Interviewer: The binder, an antibody Fv, covers a patch of helices, strands and loops on a PqqD family protein from Micrococcus.

The target sequence is: MTSAELWTVSPTCAWVEIPQDNDVVVMSFADHQPLTLSPVGALIWSVLVEDRTSDESMLDPPLTPLSTGQIITEVAARVCEQPETVSDGVTAFLEQLERAGILSRSAPE

The starting design is: VH: QVQLKESGPGLVAPSQSLSITCTVSGFSLAMYEVHWVRQPPGKGLEWLGIIFYSFSPHYDSALMSRLSISKDNSKSQVFLKMNSLQSTDTAMYYCASNNVFMDLGSHYWGQGTLVTVSA VL: DVLMTQTPLSLPVSLGDQASISCRSSQILGDSLGKNRLEWYLQKPGQSPKLLIYKASRRASGVPDRFSGSGSGTDFTLKISGVEAEDLGVYYCFQSGVIPPTFGGGTQLEIK

Structure prediction before any mutation:
Amino acid sequence: MTSAELWTVSPTCAWVEIPQDNDVVVMSFADHQPLTLSPVGALIWSVLVEDRTSDESMLDPPLTPLSTGQIITEVAARVCEQPETVSDGVTAFLEQLERAGILSRSAPE
Amino acid sequence: QVQLKESGPGLVAPSQSLSITCTVSGFSLAMYEVHWVRQPPGKGLEWLGIIFYSFSPHYDSALMSRLSISKDNSKSQVFLKMNSLQSTDTAMYYCASNNVFMDLGSHYWGQGTLVTVSA
Amino acid sequence: DVLMTQTPLSLPVSLGDQASISCRSSQILGDSLGKNRLEWYLQKPGQSPKLLIYKASRRASGVPDRFSGSGSGTDFTLKISGVEAEDLGVYYCFQSGVIPPTFGGGTQLEIK
Repeated sequence: MTSAELWTVSPTCAWVEIPQDNDVVVMSFADHQPLTLSPVGALIWSVLVEDRTSDESMLDPPLTPLSTGQIITEVAARVCEQPETVSDGVTAFLEQLERAGILSRSAPE
Repeated sequence: QVQLKESGPGLVAPSQSLSITCTVSGFSLAMYEVHWVRQPPGKGLEWLGIIFYSFSPHYDSALMSRLSISKDNSKSQVFLKMNSLQSTDTAMYYCASNNVFMDLGSHYWGQGTLVTVSA
Repeated sequence: DVLMTQTPLSLPVSLGDQASISCRSSQILGDSLGKNRLEWYLQKPGQSPKLLIYKASRRASGVPDRFSGSGSGTDFTLKISGVEAEDLGVYYCFQSGVIPPTFGGGTQLEIK
């Protein structure tokens, strides 16, 4: 099994969608400077925050941590590209959000 | 520090081909799109084409039969090629880039390279 | 292709004046939700264009508050409150909401 490390959204972050621009604005509690994600970034963000539970009665479902490979596969499908085409950009984006404290990586429990 | 720099042939004969290289530094091409824009002397800006980080390039419809845009992420280079040059292709050629993942409030331009098409 | 028409072609001003530049597109930019992929650039002689405004109304990093953009659909405006000498040059609008992206013809801002 290759790396099992999973990406998680920091619990100190909030976000809002901007439908007019297809943007997402993300802000961490510790940093008052918002980060605006452009449409490609907003698409990847939607993968990270999508509710994957089957329990529709759950009002605030926890986010499902995902591996880099799972994120790449889902993004590639949504933009109708091969995973290798999007792999470098997706990986660089996730790492930049990690440096900004918006995402972290952890081993599965 | 983000920088873009165009490198082209300067003088080219009519009917020949143009090759220009845009070399970038300070960011990874994996997250950026690159536009090619030209400006004939004394005239306005003309968009030529774009290459996205992961998608096929798009070109100006009038020029698409003569244009090719490609990139090499490992070399941090984007390439413009144009065939069948005419005197009306004389212009300053620019590359310009912005992050397609994040709105950083900045678009970066090279200083441009002059290409003169002359017999 | 979308035609972007700028008016006026030349705008003579005195320093400290307010200036207004119009850009009109031949078709609605963006989708029915009012998305406006419209940018304004300033180009000084011998220099590359510099981004002033993007998404119709957002100021680029480092752009002074005296620059403001507005509009949607087909009508867009750049306003400069209190023109300074460093603002002189040629202004271009640029749309990227409809492929292929297109520039306006330019507006020369110059001393009266």

What does that surface offer?

Designer: The target's helices present a hydrophobic patch around V40, I44 and F93. Beside it run T36, L37 and S38, with acidic D21 and D23 nearby. VH covers the patch, while VL faces the acids. Numbering is sequential along each chain. All structures and binding effects here are computed predictions, not experimental findings.

Interviewer: With the starting design as the baseline, do VH S54Y and D103S strengthen its hold?

Designer: No, predicted binding gets weaker. In CDR-H3, serine replaces a like-charge encounter with target D23 with a hydrogen bond, but loses aspartate's bond to target S38. In CDR-H2, S54 only grazes target E81 and T85, whereas tyrosine reaches G89. The pose shifts, and relieving the repulsion is apparently not enough.

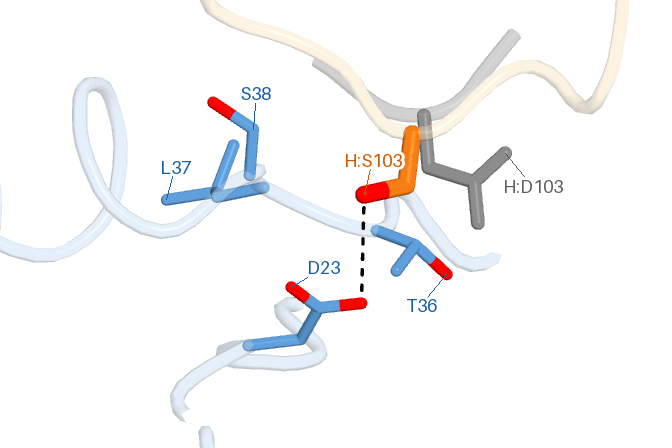
VH D103S near target D23, T36 and S38, with the old side chain gray, the new one orange and the target's residues blue. In every panel, a dashed line is a polar contact in that particular model; the text goes by what most predictions agree on, which may be fewer bonds.

Interviewer: Is complex formation favored or disfavored by VH V100I with D103Y?

Designer: Strongly disfavored in the prediction, with no reliable pose. Baseline V100, in CDR-H3, lightly touches target S38 through G41, and D103 bonds to the backbone of target T36. Both replacements add bulk, but I cannot tell which causes the trouble.

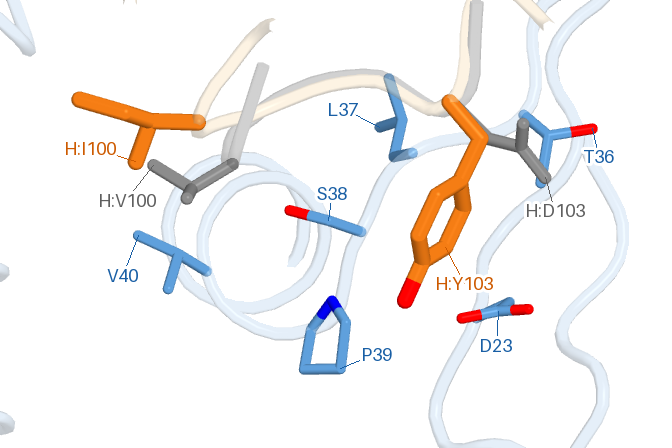
VH V100I and D103Y beside target D23, T36, S38 and V40.

Interviewer: How does binding shift, if at all, with VH A30P and D103P?

Designer: The predicted shift is downward, and the pose is different. A30, in CDR-H1, rests against target D88, while its replacement only brushes P39. VH P103 makes no lasting contact. Proline lacks a backbone NH and restricts loop shape, which may disrupt the pairing with target T36.

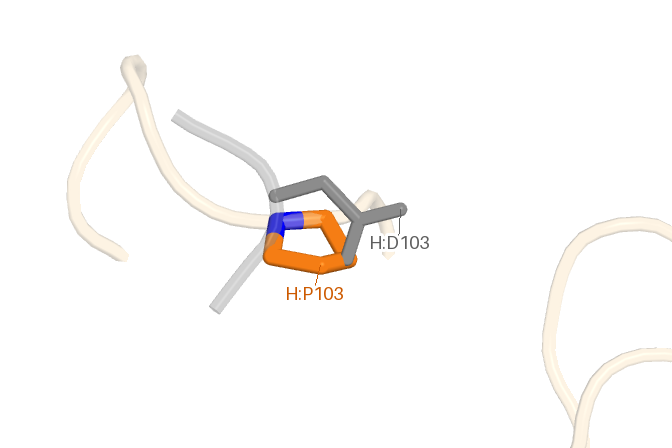
VH D103P, with the old binder laid onto the new pose and no target residue close enough to draw.

Interviewer: Does the VH Y53R and F101V mutant weaken or strengthen the association?

Designer: It is predicted to weaken it greatly, and no dependable pose emerges. Y53, in CDR-H2, lies against target V40. F101, in CDR-H3, nestles among target V40, G41, I44, G89 and F93, its backbone bonding to S38. Trading these rings for a charge and a small side chain probably leaves the hydrophobic patch poorly covered.

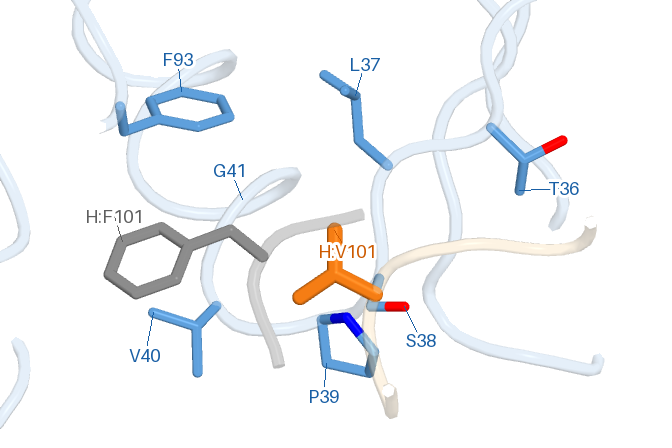
VH F101V laid onto the baseline pose near target S38, V40, G41 and F93.

Interviewer: What's the binding verdict on VH M102N with VL R58F?

Designer: Very unfavorable, as modelled, with the placement uncertain. M102, in CDR-H3, contacts target L35, F93 and Q96, a largely greasy setting for polar asparagine. R58, in CDR-L2, forms salt bridges with target D21 and D23 that phenylalanine cannot make. Either mutation could contribute.

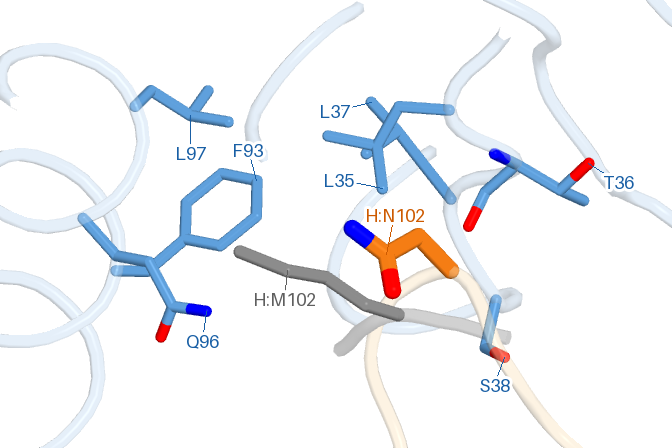
VH M102N laid onto the baseline pose near target L35, F93 and Q96.

Interviewer: Do VH A30N and F101L make the binder stick better?

Designer: No, predicted binding is much worse, and the complex has no convincing arrangement. Asparagine adds size and polarity where alanine meets target D88. Leucine remains hydrophobic, but may not fill the space by target G41 and F93 as a flat ring does.

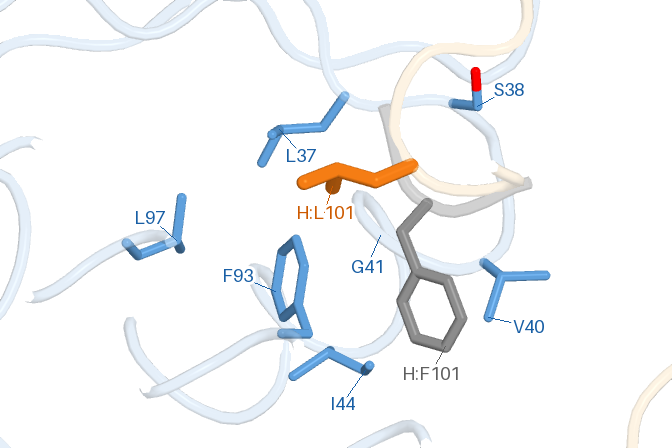
VH F101L laid onto the baseline pose near target V40, G41, I44 and F93.

Interviewer: Do VH S54Q and V100W tighten the hold?

Designer: No, the computed hold is far weaker, with no trustworthy pose. Both original residues touch the target only lightly, S54 at E81 and T85, V100 at S38 through G41. Light contact need not mean spare room, and tryptophan might crowd that stretch.

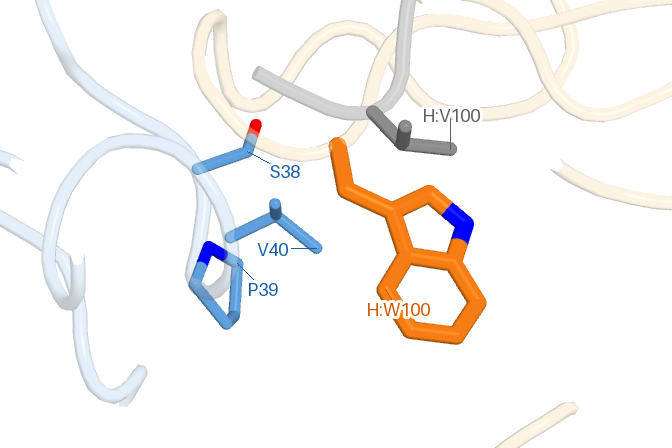
VH V100W laid onto the baseline pose near target S38, P39 and V40.

Interviewer: Do VH V100S and F101I favor or disfavor the complex?

Designer: They heavily disfavor it in the prediction, leaving the pose unresolved. Serine removes nonpolar surface near target V40, and branched isoleucine replaces the ring against target I44 and F93. Together they plausibly spoil the fit of CDR-H3.

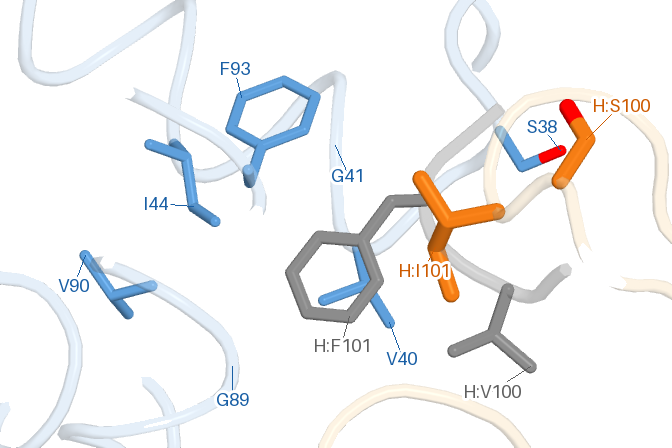
VH V100S and F101I laid onto the baseline pose near target V40, I44 and F93.

Interviewer: Which way does binding move with VH F101L and VL R37F?

Designer: Sharply downward, by prediction, without a settled pose. R37, in CDR-L1, only skims target P39, so it has little direct contact to lose. The missing VH F101 ring is the likelier cause, though the VL mutation could also disturb the loops.

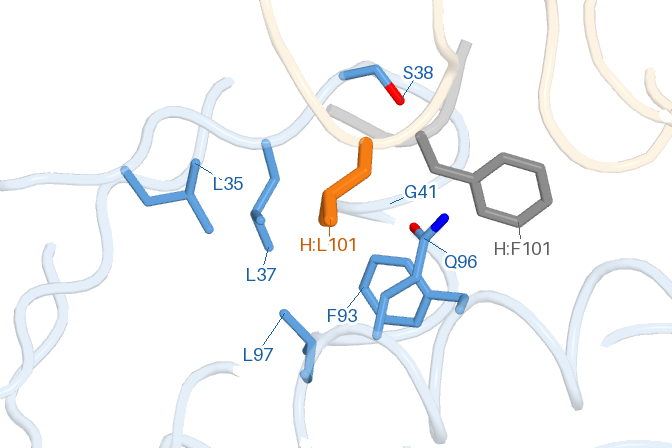
VH F101L beside target L37, S38, G41 and F93.

Interviewer: Does VH D103N with VL L33Y weaken or strengthen the association?

Designer: It weakens the modelled association severely, and the binder cannot be placed reliably. Asparagine removes the charge near target D23 while keeping a similar shape, and L33, in CDR-L1, merely grazes target P19 and Q20. These contacts don't explain so large a loss.

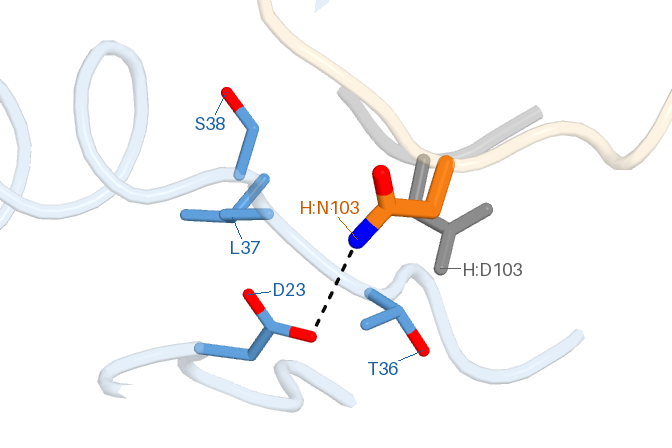
VH D103N beside target D23, T36, L37 and S38.

Interviewer: What's the verdict on VH F101I with VL R58N?

Designer: Unfavorable, with far weaker predicted binding and no credible pose. The mutant gives up both the ring on the target's hydrophobic patch and the charge that pairs with target D21 and D23. Their costs cannot be separated here.

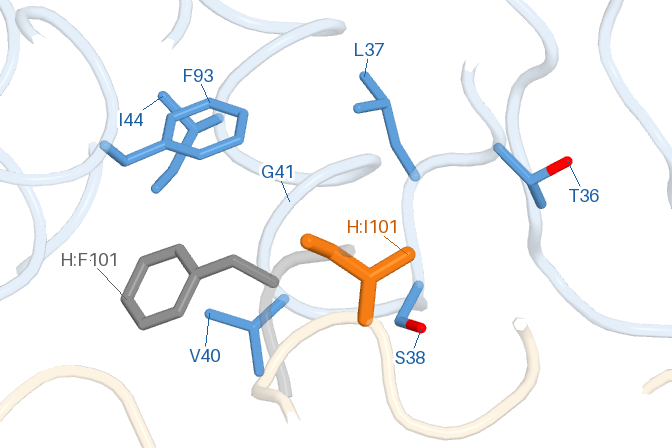
VH F101I laid onto the baseline pose near target V40, G41, I44 and F93.

Interviewer: Does the binder stick better with VH S54G and F101L?

Designer: No, it is expected to stick much worse, and its position is uncertain. Glycine sacrifices only faint contact with target E81 and T85, though it may loosen CDR-H2. Leucine at VH 101 has now fared badly with different partners, which points toward the lost ring.

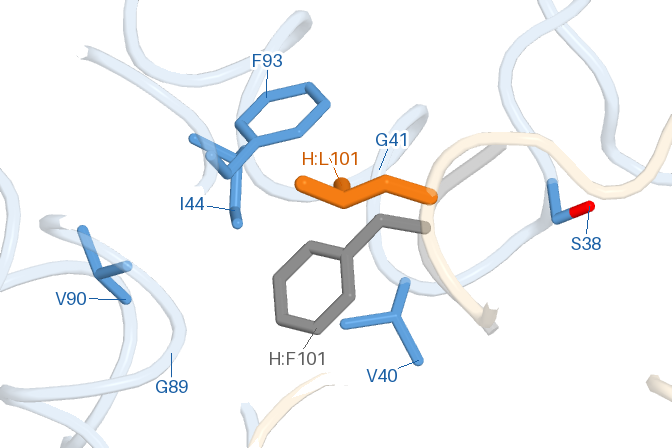
VH F101L laid onto the baseline pose near target V40, I44, G89 and F93.

Interviewer: Do VH F55K and M102Y strengthen the grip?

Designer: No, the predicted grip is much weaker. Position 55, in CDR-H2, has no stable target contact with either residue. Y102 leaves methionine's site at target L35, F93 and Q96, and just brushes E50. As the pose shifts, VH F101 loses target G41, and VH D103 loses its packing on T36 and its bond to S38. Tyrosine may be too bulky for that site.

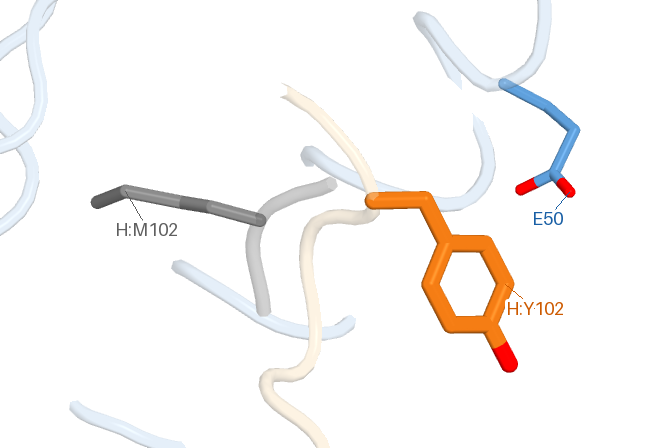
VH M102Y and target E50, with the old binder laid onto the new pose.

Interviewer: Is complex formation favored or disfavored by VH D103Y with VL R58S?

Designer: Favored, according to the prediction, and this mutant becomes the baseline. Tyrosine removes the like charge near target D23, keeps the backbone bond with T36, and lies along D23 and T36 through P39. VH V100 and F101 gain hydrogen bonds to target S38, and VH M31 reaches Q96, although VH Y53 loses V40.

VL S58 has no steady contact, so arginine's salt bridges are dispensable in this combination. The broader packing plausibly compensates, but neither mutation is isolated. The earlier D103Y mutant had VH V100I and kept VL R58, and either difference could matter.

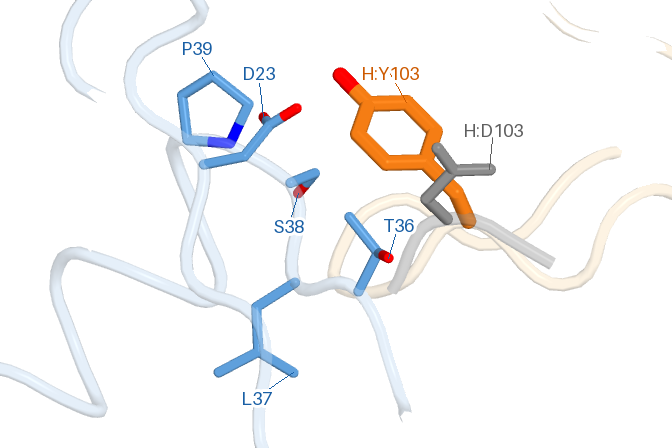
VH D103Y beside target D23, T36, L37, S38 and P39.

Interviewer: On that baseline, how does binding shift with VH M102I and VL K35Y?

Designer: Upward in the prediction, so both mutations carry forward. Isoleucine drops target L35 but keeps F93 and Q96. It is hydrophobic, unlike asparagine, and more compact than tyrosine, which may suit this site. In CDR-L1, K35 by now only grazes target Q20, whereas tyrosine rests against D21.

VH Y53 also gains target V40 and V86, and VH framework residue N73 bonds to D88, while VL S32 loses its bond to N22. The benefit may lie partly in this resettling, and neither mutation can take sole credit.

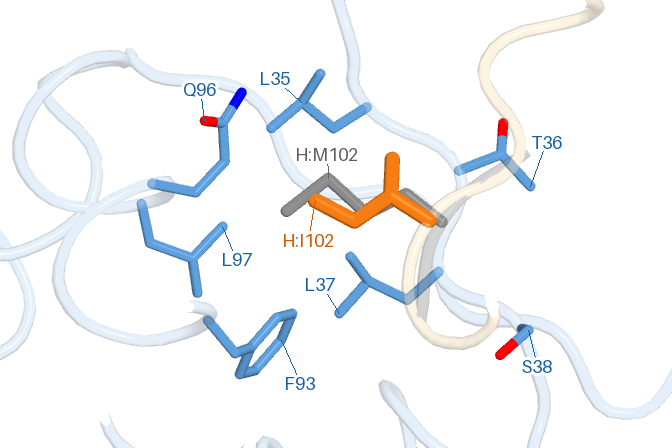
VH M102I beside target L35, F93 and Q96.

Interviewer: Do VH V100A and Y103S weaken or strengthen the association?

Designer: They weaken it greatly in the prediction, so the baseline stays. Alanine keeps the hydrogen bond to target S38 but loses V40. Serine holds on to target T36 but gives up D23, L37 and S38, and the bond from VH N73 to target D88 disappears. The loop's backbone bonds seem insufficient without side chains packing around them.

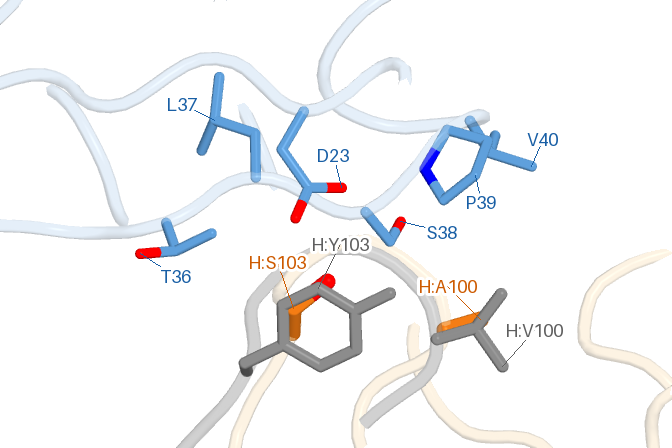
VH V100A and Y103S beside target D23, T36, S38 and V40.

Interviewer: Which design is best overall?

Designer: The one carrying VH M102I and D103Y with VL K35Y and R58S. Its predicted binding is far better than the starting design's, and its interface is modelled with confidence.

Its sequence is: VH: QVQLKESGPGLVAPSQSLSITCTVSGFSLAMYEVHWVRQPPGKGLEWLGIIFYSFSPHYDSALMSRLSISKDNSKSQVFLKMNSLQSTDTAMYYCASNNVFIYLGSHYWGQGTLVTVSA VL: DVLMTQTPLSLPVSLGDQASISCRSSQILGDSLGYNRLEWYLQKPGQSPKLLIYKASSRASGVPDRFSGSGSGTDFTLKISGVEAEDLGVYYCFQSGVIPPTFGGGTQLEIK

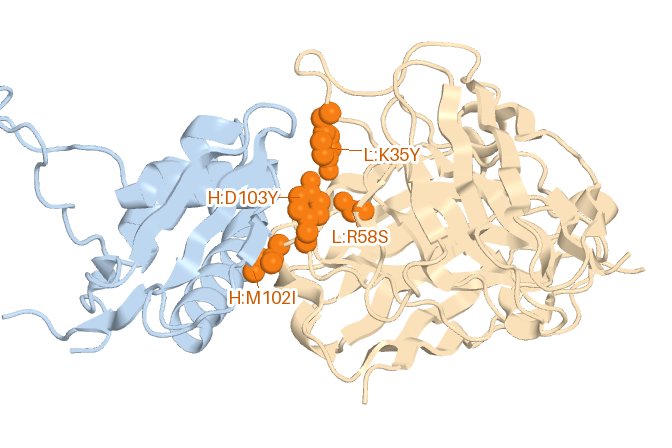
The whole final complex, with the target pale blue, the binder pale orange and the side chains that differ from the start as orange spheres.

Interviewer: What does this target want from a binder?

Designer: The predictions favor an interface centered on CDR-H3: valine at VH 100 against target V40, phenylalanine at 101 in the hydrophobic patch, a moderately sized nonpolar residue at 102 against F93 and Q96, and tyrosine at 103 along D23 and T36 through S38. Backbone hydrogen bonds with target T36 and S38 tie the loop down.

Around it, they favor VH M31 and Y53 on the target's helices, VL Y35 against D21, and the positive charge of VL K55 paired with D21 and D23.

They argue against aliphatic replacements for VH F101, resizing V100, asparagine or tyrosine at 102, and proline or small polar residues at 103. All of those come paired with other mutations, so each warning is an inference, best supported for keeping the F101 ring.